# Fitting a nanobody to the helices of an ACAD9/ACADV-like domain

The starting design is a 119-residue nanobody set against a helical face of an ACAD9/ACADV-like C-terminal domain-containing protein from a Verrucomicrobiota bacterium. Every structure and binding outcome here is computed, not measured.

Target sequence: MPVQGDQLRGHARQLGHLIRRFNFAVNRALITYREPILDMQLVQERIANAAMDLFASTCVLSRLDGEIQFARRNGDAAAPDHSAANLFLRQSFRRIRGFLAGLTNNDDKSVLATADSCLVEPHS

Starting nanobody: QVQLVESGGGLVQAGGSLRLSCAASGSTFGILMNGWYRQAPGKQRELVATINMFGTTYYADSVKGRFTISRDNAKNTVYLQMNSLKPEDTAVYYCRHIIVEGGRLRSYWGQGTQVTVSS

This is the structural model for those sequences.
Amino acid sequence: MPVQGDQLRGHARQLGHLIRRFNFAVNRALITYREPILDMQLVQERIANAAMDLFASTCVLSRLDGEIQFARRNGDAAAPDHSAANLFLRQSFRRIRGFLAGLTNNDDKSVLATADSCLVEPHS
Amino acid sequence: QVQLVESGGGLVQAGGSLRLSCAASGSTFGILMNGWYRQAPGKQRELVATINMFGTTYYADSVKGRFTISRDNAKNTVYLQMNSLKPEDTAVYYCRHIIVEGGRLRSYWGQGTQVTVSS
């Protein structure tokens, strides 16, 4: 059974879905300029982190695809161990889902108020 | 620092075409979105078109079907192909880049290029 091919297709489907979610939520906010999203540091961090994880996941998925195709062309159906790539993609997709969910459902006001009461120096 | 320089503006008759370019200098990795905006005299700046890091585009209704945004990553340049130009397209056109820097988003604007569409 080509389990590795099924995992690759599953990863590609999830990545495509997450890119579409990113496009909808983030581009709408960035395009309209009616929301002060660019002045909201915690939301910006979630956007930046989601973008970086999406980019890294695209690179990892492309490399994984190349390794599987190389093994097939050389008559080796048992491709090299891809457990690290599969783990990274699972963890990356989980992080991306969290970042995107946190764009509108978050505790930012409470976090900032708590930080102010503790007199913690702001990040520069 | 990132600097954006627009070019390709000018005077053109209605129905004509222009291609605007926005060349970026400096470190431009981490570009999340490239966009074109315009501002006619006495009016507020308005969005025209965007393209994001995944190639997804957006167009204002007033330009859909006539304008096309594209990007050449090797040249760090974003283009706006403007076809079927109308007098109401007359404006100063600005490019904008939104870049991920240090885990935050930073917005950069160009100086603008004039587009004048005559009847």

Numbering runs sequentially along each chain, with no antibody scheme. The nanobody's CDR1 and CDR2 loops cover a greasy patch around target Phe22, and CDR2 hydrogen-bonds to target Asn23 and Asn27. CDR3 lies along the target helix carrying Gln41, Gln44, Ile47 and Ala48, while framework residues meet target Ile31 and Tyr33. All mutations are in the nanobody.

## 1. Phe54→Trp + Thr56→His + Gly103→Tyr + Leu105→Ile

Phe54 rests on target Ile19, Phe22 and Leu54, Thr56 hydrogen-bonds to target Asn23, and Gly103 only grazes the surface. Leu105 lies against target Gln44, Ile47 and Ala48, with a backbone hydrogen bond to Gln44.

The combination is computed to be strongly unfavorable, leaving no dependable binding pose. Three side chains grow, so crowding is plausible, but no single mutation can be blamed.

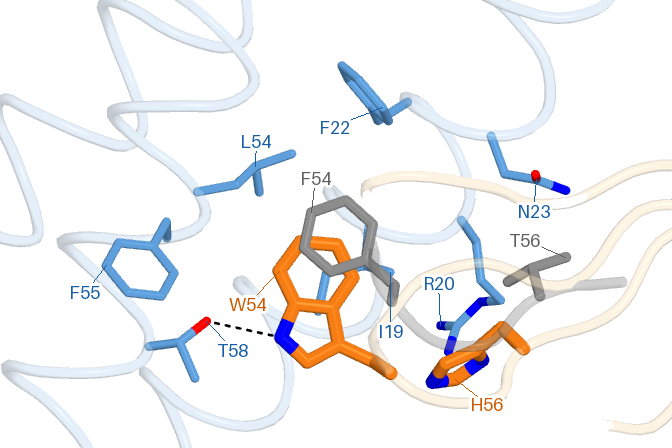
Phe54→Trp and Thr56→His near target Ile19, Phe22, Asn23 and Leu54, with old side chains gray, new ones orange and target residues blue. Each close-up shows one of several predicted models, with close polar atoms joined by dashes; the description keeps to bonds found in a majority of the models.

## 2. Asn52→Ser + Phe54→Tyr + Tyr58→His + Gly103→Lys

Besides Phe54 and Gly103, this candidate changes Asn52, which hydrogen-bonds to target Asn23 and Asn27, and Tyr58, which leans on target Ile31.

Against the running best, it is computed to be far less favorable, and its placement is uncertain. A hydroxyl at position 54 may suit the greasy patch poorly, though the other changes could matter as much.

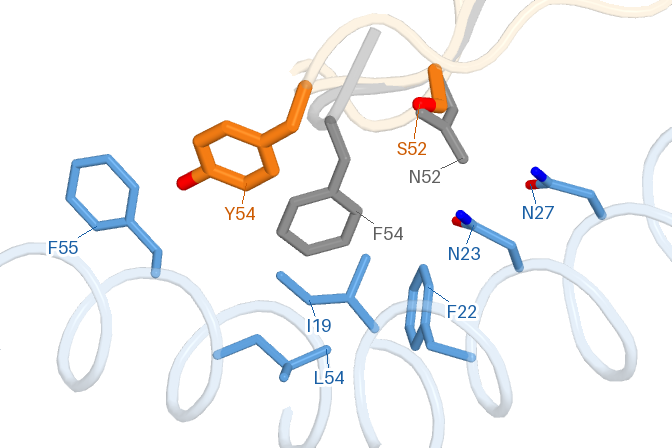
Phe54→Tyr and Asn52→Ser, laid onto the earlier pose, near target Phe22, Asn23, Asn27 and Leu54.

## 3. Thr56→Gly + Tyr58→Asn + Glu101→Gln + Gly103→Arg

Thr56 and Tyr58 contact target Asn23 and Ile31, respectively. Glu101 has no lasting partner, and Gly103 skims target Gln44, Glu45 and Ala48.

The result is computed to be unfavorable. The pose shifts: Arg103 hydrogen-bonds to target Asn49, Asn58 and the nanobody's Thr50 meet target Asn27, and Gly56 hardly reaches Asn23. These new contacts may not repay what the smaller CDR2 residues give up.

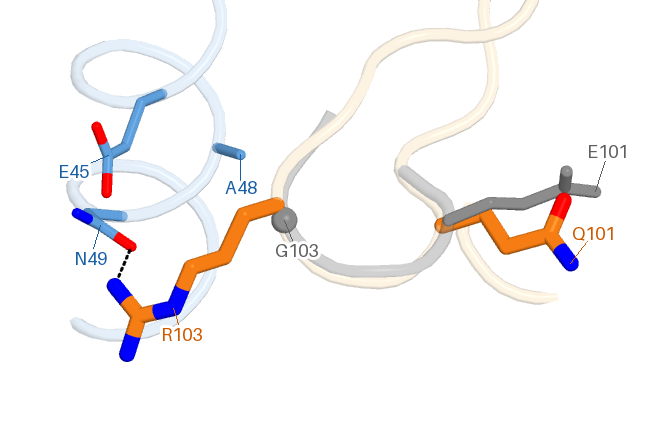
Gly103→Arg and Glu101→Gln with target Glu45, Ala48 and Asn49.

## 4. Leu32→Met + Met33→Arg + Thr56→Ser + Arg104→Lys

Leu32 sits on target Phe22 and Leu30, and Met33 brushes the same leucine. Thr56 bonds to target Asn23, while Arg104 lies against target Gln41.

Together these mutations are computed to be highly unfavorable, with no convincing pose. Three are fairly conservative, which casts suspicion on the new charge beside target Leu30, but nothing isolates it.

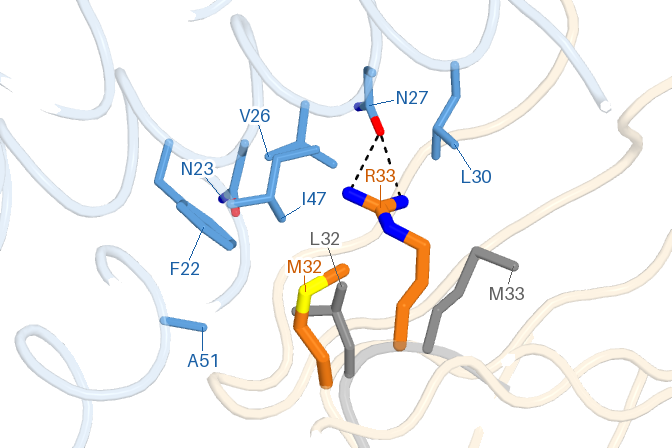
Leu32→Met and Met33→Arg near target Phe22, Val26, Leu30 and Ile47.

## 5. Leu32→Val + Tyr58→Lys + Val100→Thr + Leu105→Tyr

All four original residues touch nonpolar parts of the target: Leu32 at Phe22, Tyr58 at Ile31, Val100 at Ala48 and Leu105 at Ile47.

This set is computed to be unfavorable by a wide margin, and the nanobody finds no clear position. Shortening one side chain and making the others more polar probably weakens the packing.

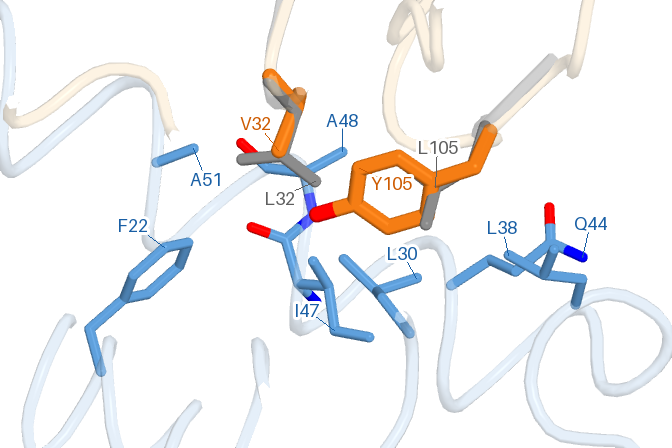
Leu105→Tyr and Leu32→Val, overlaid on the earlier pose, with target Phe22, Leu30, Gln44 and Ile47.

## 6. Phe54→Trp + Arg96→Leu + Val100→Trp + Arg104→Tyr

Phe54 covers the patch at target Phe22. In CDR3, Arg96 rests against target Tyr33, Val100 against Ala48 and Arg104 against Gln41.

The change is computed to be very unfavorable and yields no trustworthy pose. Hydrophobic bulk evidently is no guarantee of fit, and the tryptophans may simply be too large.

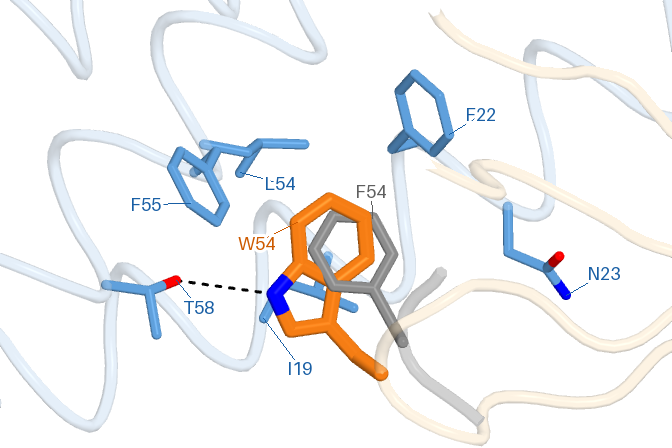
Phe54→Trp among target Ile19, Phe22, Leu54 and Phe55.

## 7. Arg96→Lys + Ile98→Gly + Gly103→Leu + Leu105→Phe

This candidate stays within CDR3, where Arg96 meets target Tyr33, Ile98 meets target Leu30, Gly103 is nearly free and Leu105 lies along target Gln44.

It is computed to be strongly unfavorable, without a reliable pose. Removing one side chain and adding another in place of a glycine could reshape the loop.

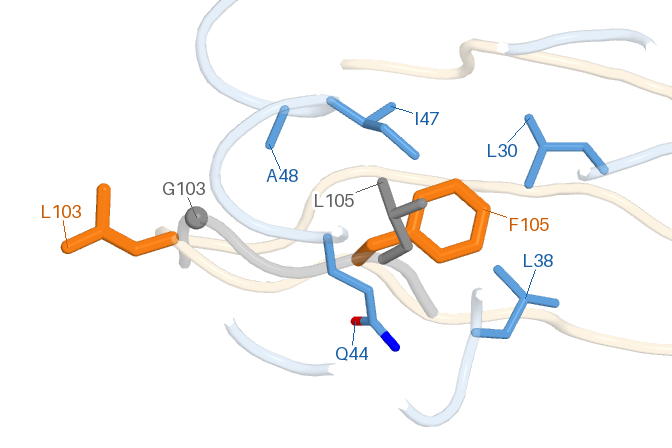
Leu105→Phe and Gly103→Leu, placed on the earlier pose, beside target Gln44, Ile47 and Ala48.

## 8. Tyr58→Gln + Arg96→Thr + Arg104→Phe + Leu105→Phe

These residues contact target Ile31, Tyr33, Gln41 and the stretch from Gln44 to Ala48, in that order.

Replacing them is computed to be highly unfavorable, and no pose stands out. The candidate drops two arginines and puts a ring at position 105, and any of these changes might be costly.

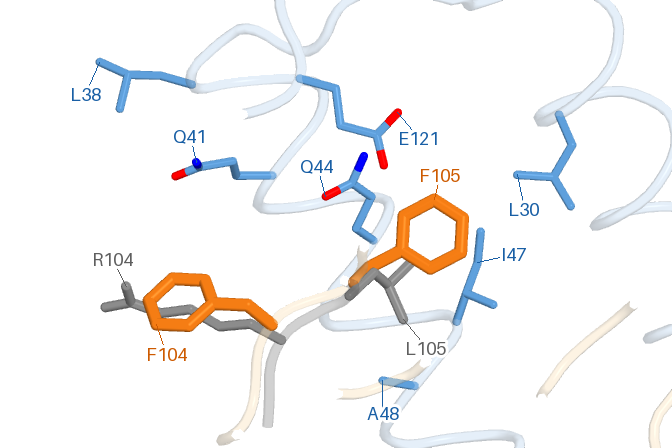
Leu105→Phe and Arg104→Phe near target Leu38, Gln41, Gln44 and Ile47.

## 9. Leu32→Phe + Phe54→Tyr + Arg96→Val + Gly103→Ser

Leu32 and Phe54 share target Phe22 as a partner. Arg96 touches target Tyr33, and Gly103 contributes little contact.

Here the outcome is computed to be far less favorable than the running best, with the placement unresolved. Enlarging both neighbors of Phe22 could crowd it, although the lost arginine is an equally good suspect.

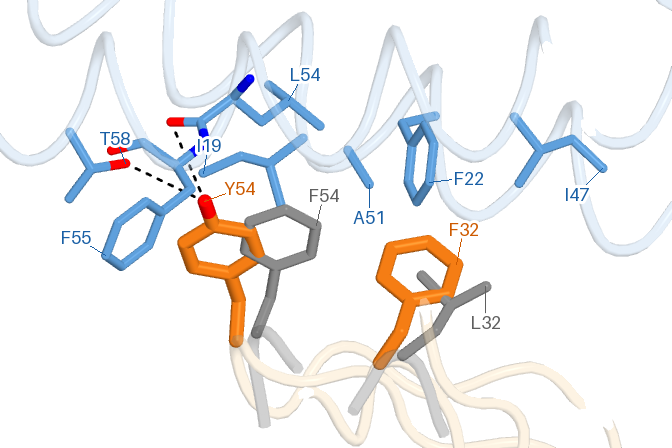
Phe54→Tyr and Leu32→Phe around target Ile19, Phe22, Ile47 and Leu54.

## 10. Leu105→Gln

Leu105 presses against target Gln44, Ile47 and Ala48, and its backbone bonds to Gln44.

This single mutation is computed to be strongly unfavorable, leaving no credible pose. Glutamine keeps the backbone groups, so the likely problem is its polar amide on a nonpolar spot. Candidates with isoleucine, tyrosine or phenylalanine here also fare badly, which hints that shape matters too, though each carries other mutations.

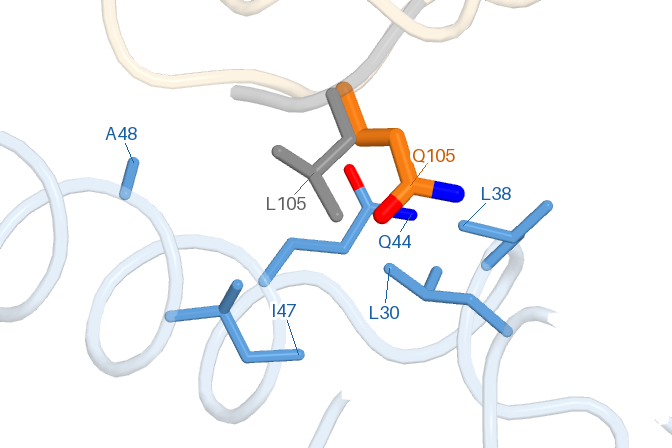
Leu105→Gln, superposed on the earlier pose, with target Gln44, Ile47 and Ala48.

## 11. Arg96→Lys

Arg96 lies against target Tyr33, and lysine preserves its positive charge.

The swap is computed to be very unfavorable, and the pose becomes uncertain. Charge alone is apparently not enough. Arginine's flat guanidinium group may provide packing or hydrogen bonds that lysine cannot, which would also fit the candidates with leucine, threonine or valine here.

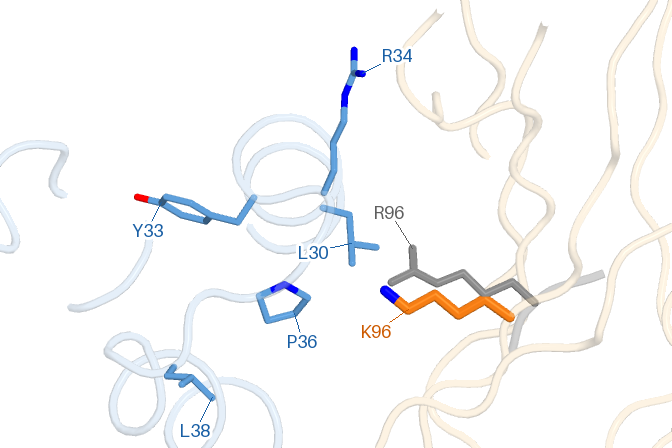
Arg96→Lys near target Leu30, Tyr33, Arg34 and Leu38.

## 12. Val100→Arg

Val100 is a compact CDR3 residue resting on target Ala48.

Arginine in its place is computed to be highly unfavorable, with no well-defined pose. A long, charged side chain probably fits poorly against the alanine's methyl group.

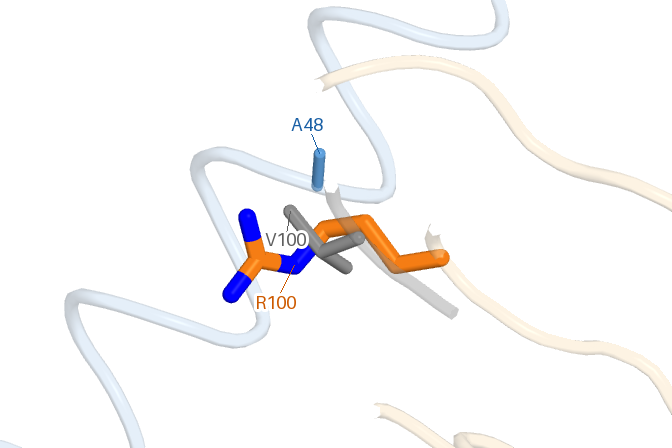
Val100→Arg beside target Ala48.

## 13. Gly30→Leu

Gly30, in CDR1, makes no consistent contact with the target.

The mutation is computed to be favorable, and this candidate becomes the running best. The new leucine reaches target Ala51, Met52 and Phe55. It probably helps by covering nonpolar surface that glycine leaves unused, without giving up any existing side chain.

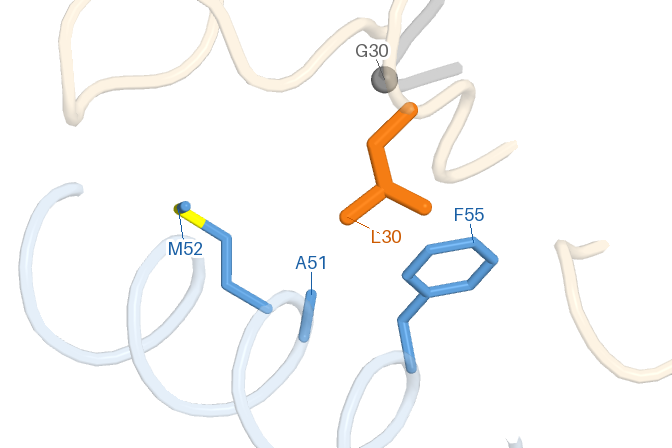
Gly30→Leu with target Ala51, Met52 and Phe55.

## 14. Asn52→Leu + Thr56→Ala + Val100→Ile + Gly103→Arg

In the running best, which carries Gly30→Leu, both Asn52 and Thr56 hydrogen-bond to target Asn23. Val100 touches target Ala48 and Met52, and Gly103 grazes target Glu45 and Ala48.

The group is computed to be favorable, and all four mutations carry forward. Leu52 now lies on target Asn23 and Asn27, Ala56 on Asn23, Ile100 on Ala48 and Arg103 on Glu45.

The pose shifts as well. The nanobody's Arg96 gains a salt bridge to target Glu35, and Leu32 trades target Leu30 for Val26 and Ile47. Its Leu47 and Tyr58 leave target Ile31. The new seating may outweigh the lost hydrogen bonds, but no mutation can claim the credit alone, and Arg103 also appears in the unfavorable candidate 3.

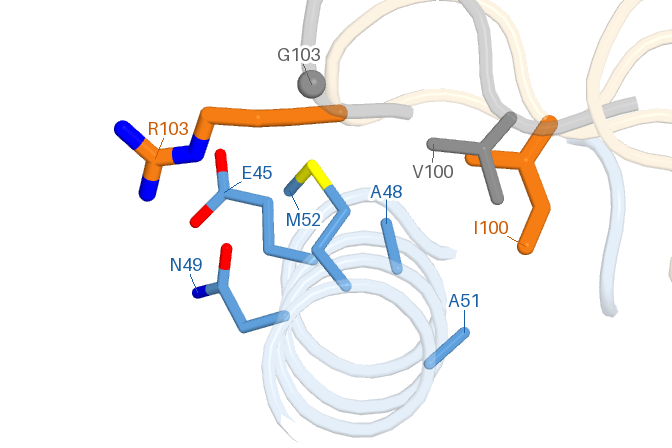
Gly103→Arg and Val100→Ile near target Glu45, Ala48, Asn49 and Met52.

## 15. Leu32→Phe

Leu32 now nestles among target Phe22, Val26 and Ile47.

Phenylalanine is computed to be unfavorable here, so the running best stands. The ring keeps the same partners, and Arg104 gains a hydrogen bond to target Gln44. However, the nanobody's Leu52 loses target Asn23 and its Ser107 loses target Leu38. The larger side chain may nudge the rest of the interface out of place.

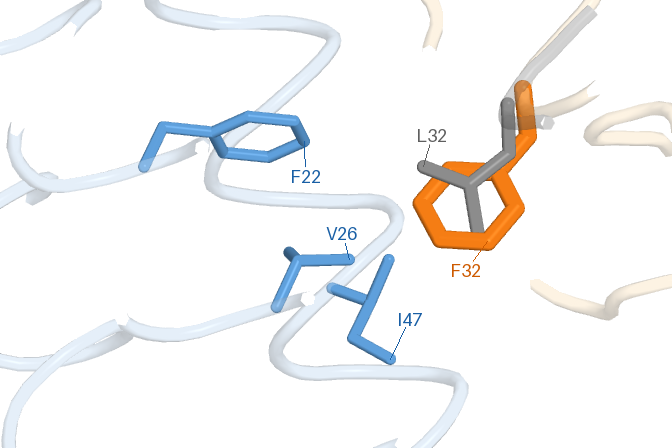
Leu32→Phe among target Phe22, Val26 and Ile47.

## What this target wants from a binder

The best design is candidate 14, carrying Gly30→Leu + Asn52→Leu + Thr56→Ala + Val100→Ile + Gly103→Arg. It is computed to be far more favorable than the start, although confidence in its predicted interface is only moderate.

Final nanobody: QVQLVESGGGLVQAGGSLRLSCAASGSTFLILMNGWYRQAPGKQRELVATILMFGATYYADSVKGRFTISRDNAKNTVYLQMNSLKPEDTAVYYCRHIIIEGRRLRSYWGQGTQVTVSS

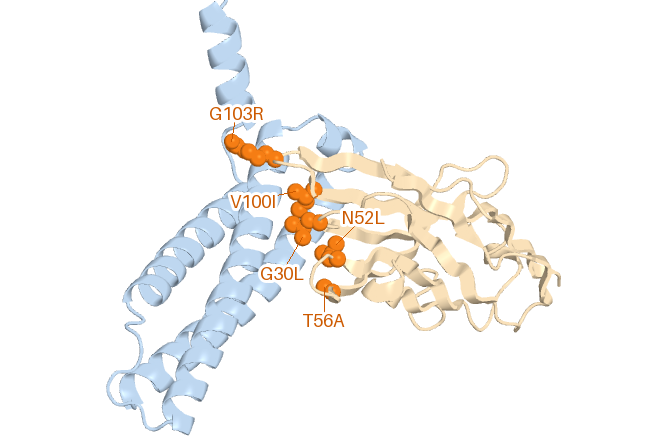
The final complex, with the target pale blue, the nanobody pale orange and side chains that differ from the start as orange spheres.

The predictions favor well-sized nonpolar side chains at the center. On the nanobody, that means Leu30 against target Ala51, Leu32 among target Phe22, Val26 and Ile47, and Leu105 against target Gln44 and Ile47. Position 100 suits valine or isoleucine over target Ala48. Met53 and Phe54 also cover target Phe22, though neither is tested alone.

Around that center, the predictions favor keeping Arg96, which ends up paired with target Glu35. The best design also sets Arg103 against target Glu45 and hydrogen-bonds Arg104 to target Gln41. Its Leu52 and Ala56 cover target Asn23, whose backbone bonds to the nanobody's Tyr58, so a polar target residue need not demand a polar side chain opposite.

The clearest things to avoid, according to the predictions, are lysine at nanobody position 96, arginine at 100, glutamine at 105 and, less severely, phenylalanine at 32. They favor covering unused nonpolar surface over enlarging a side chain that already fits.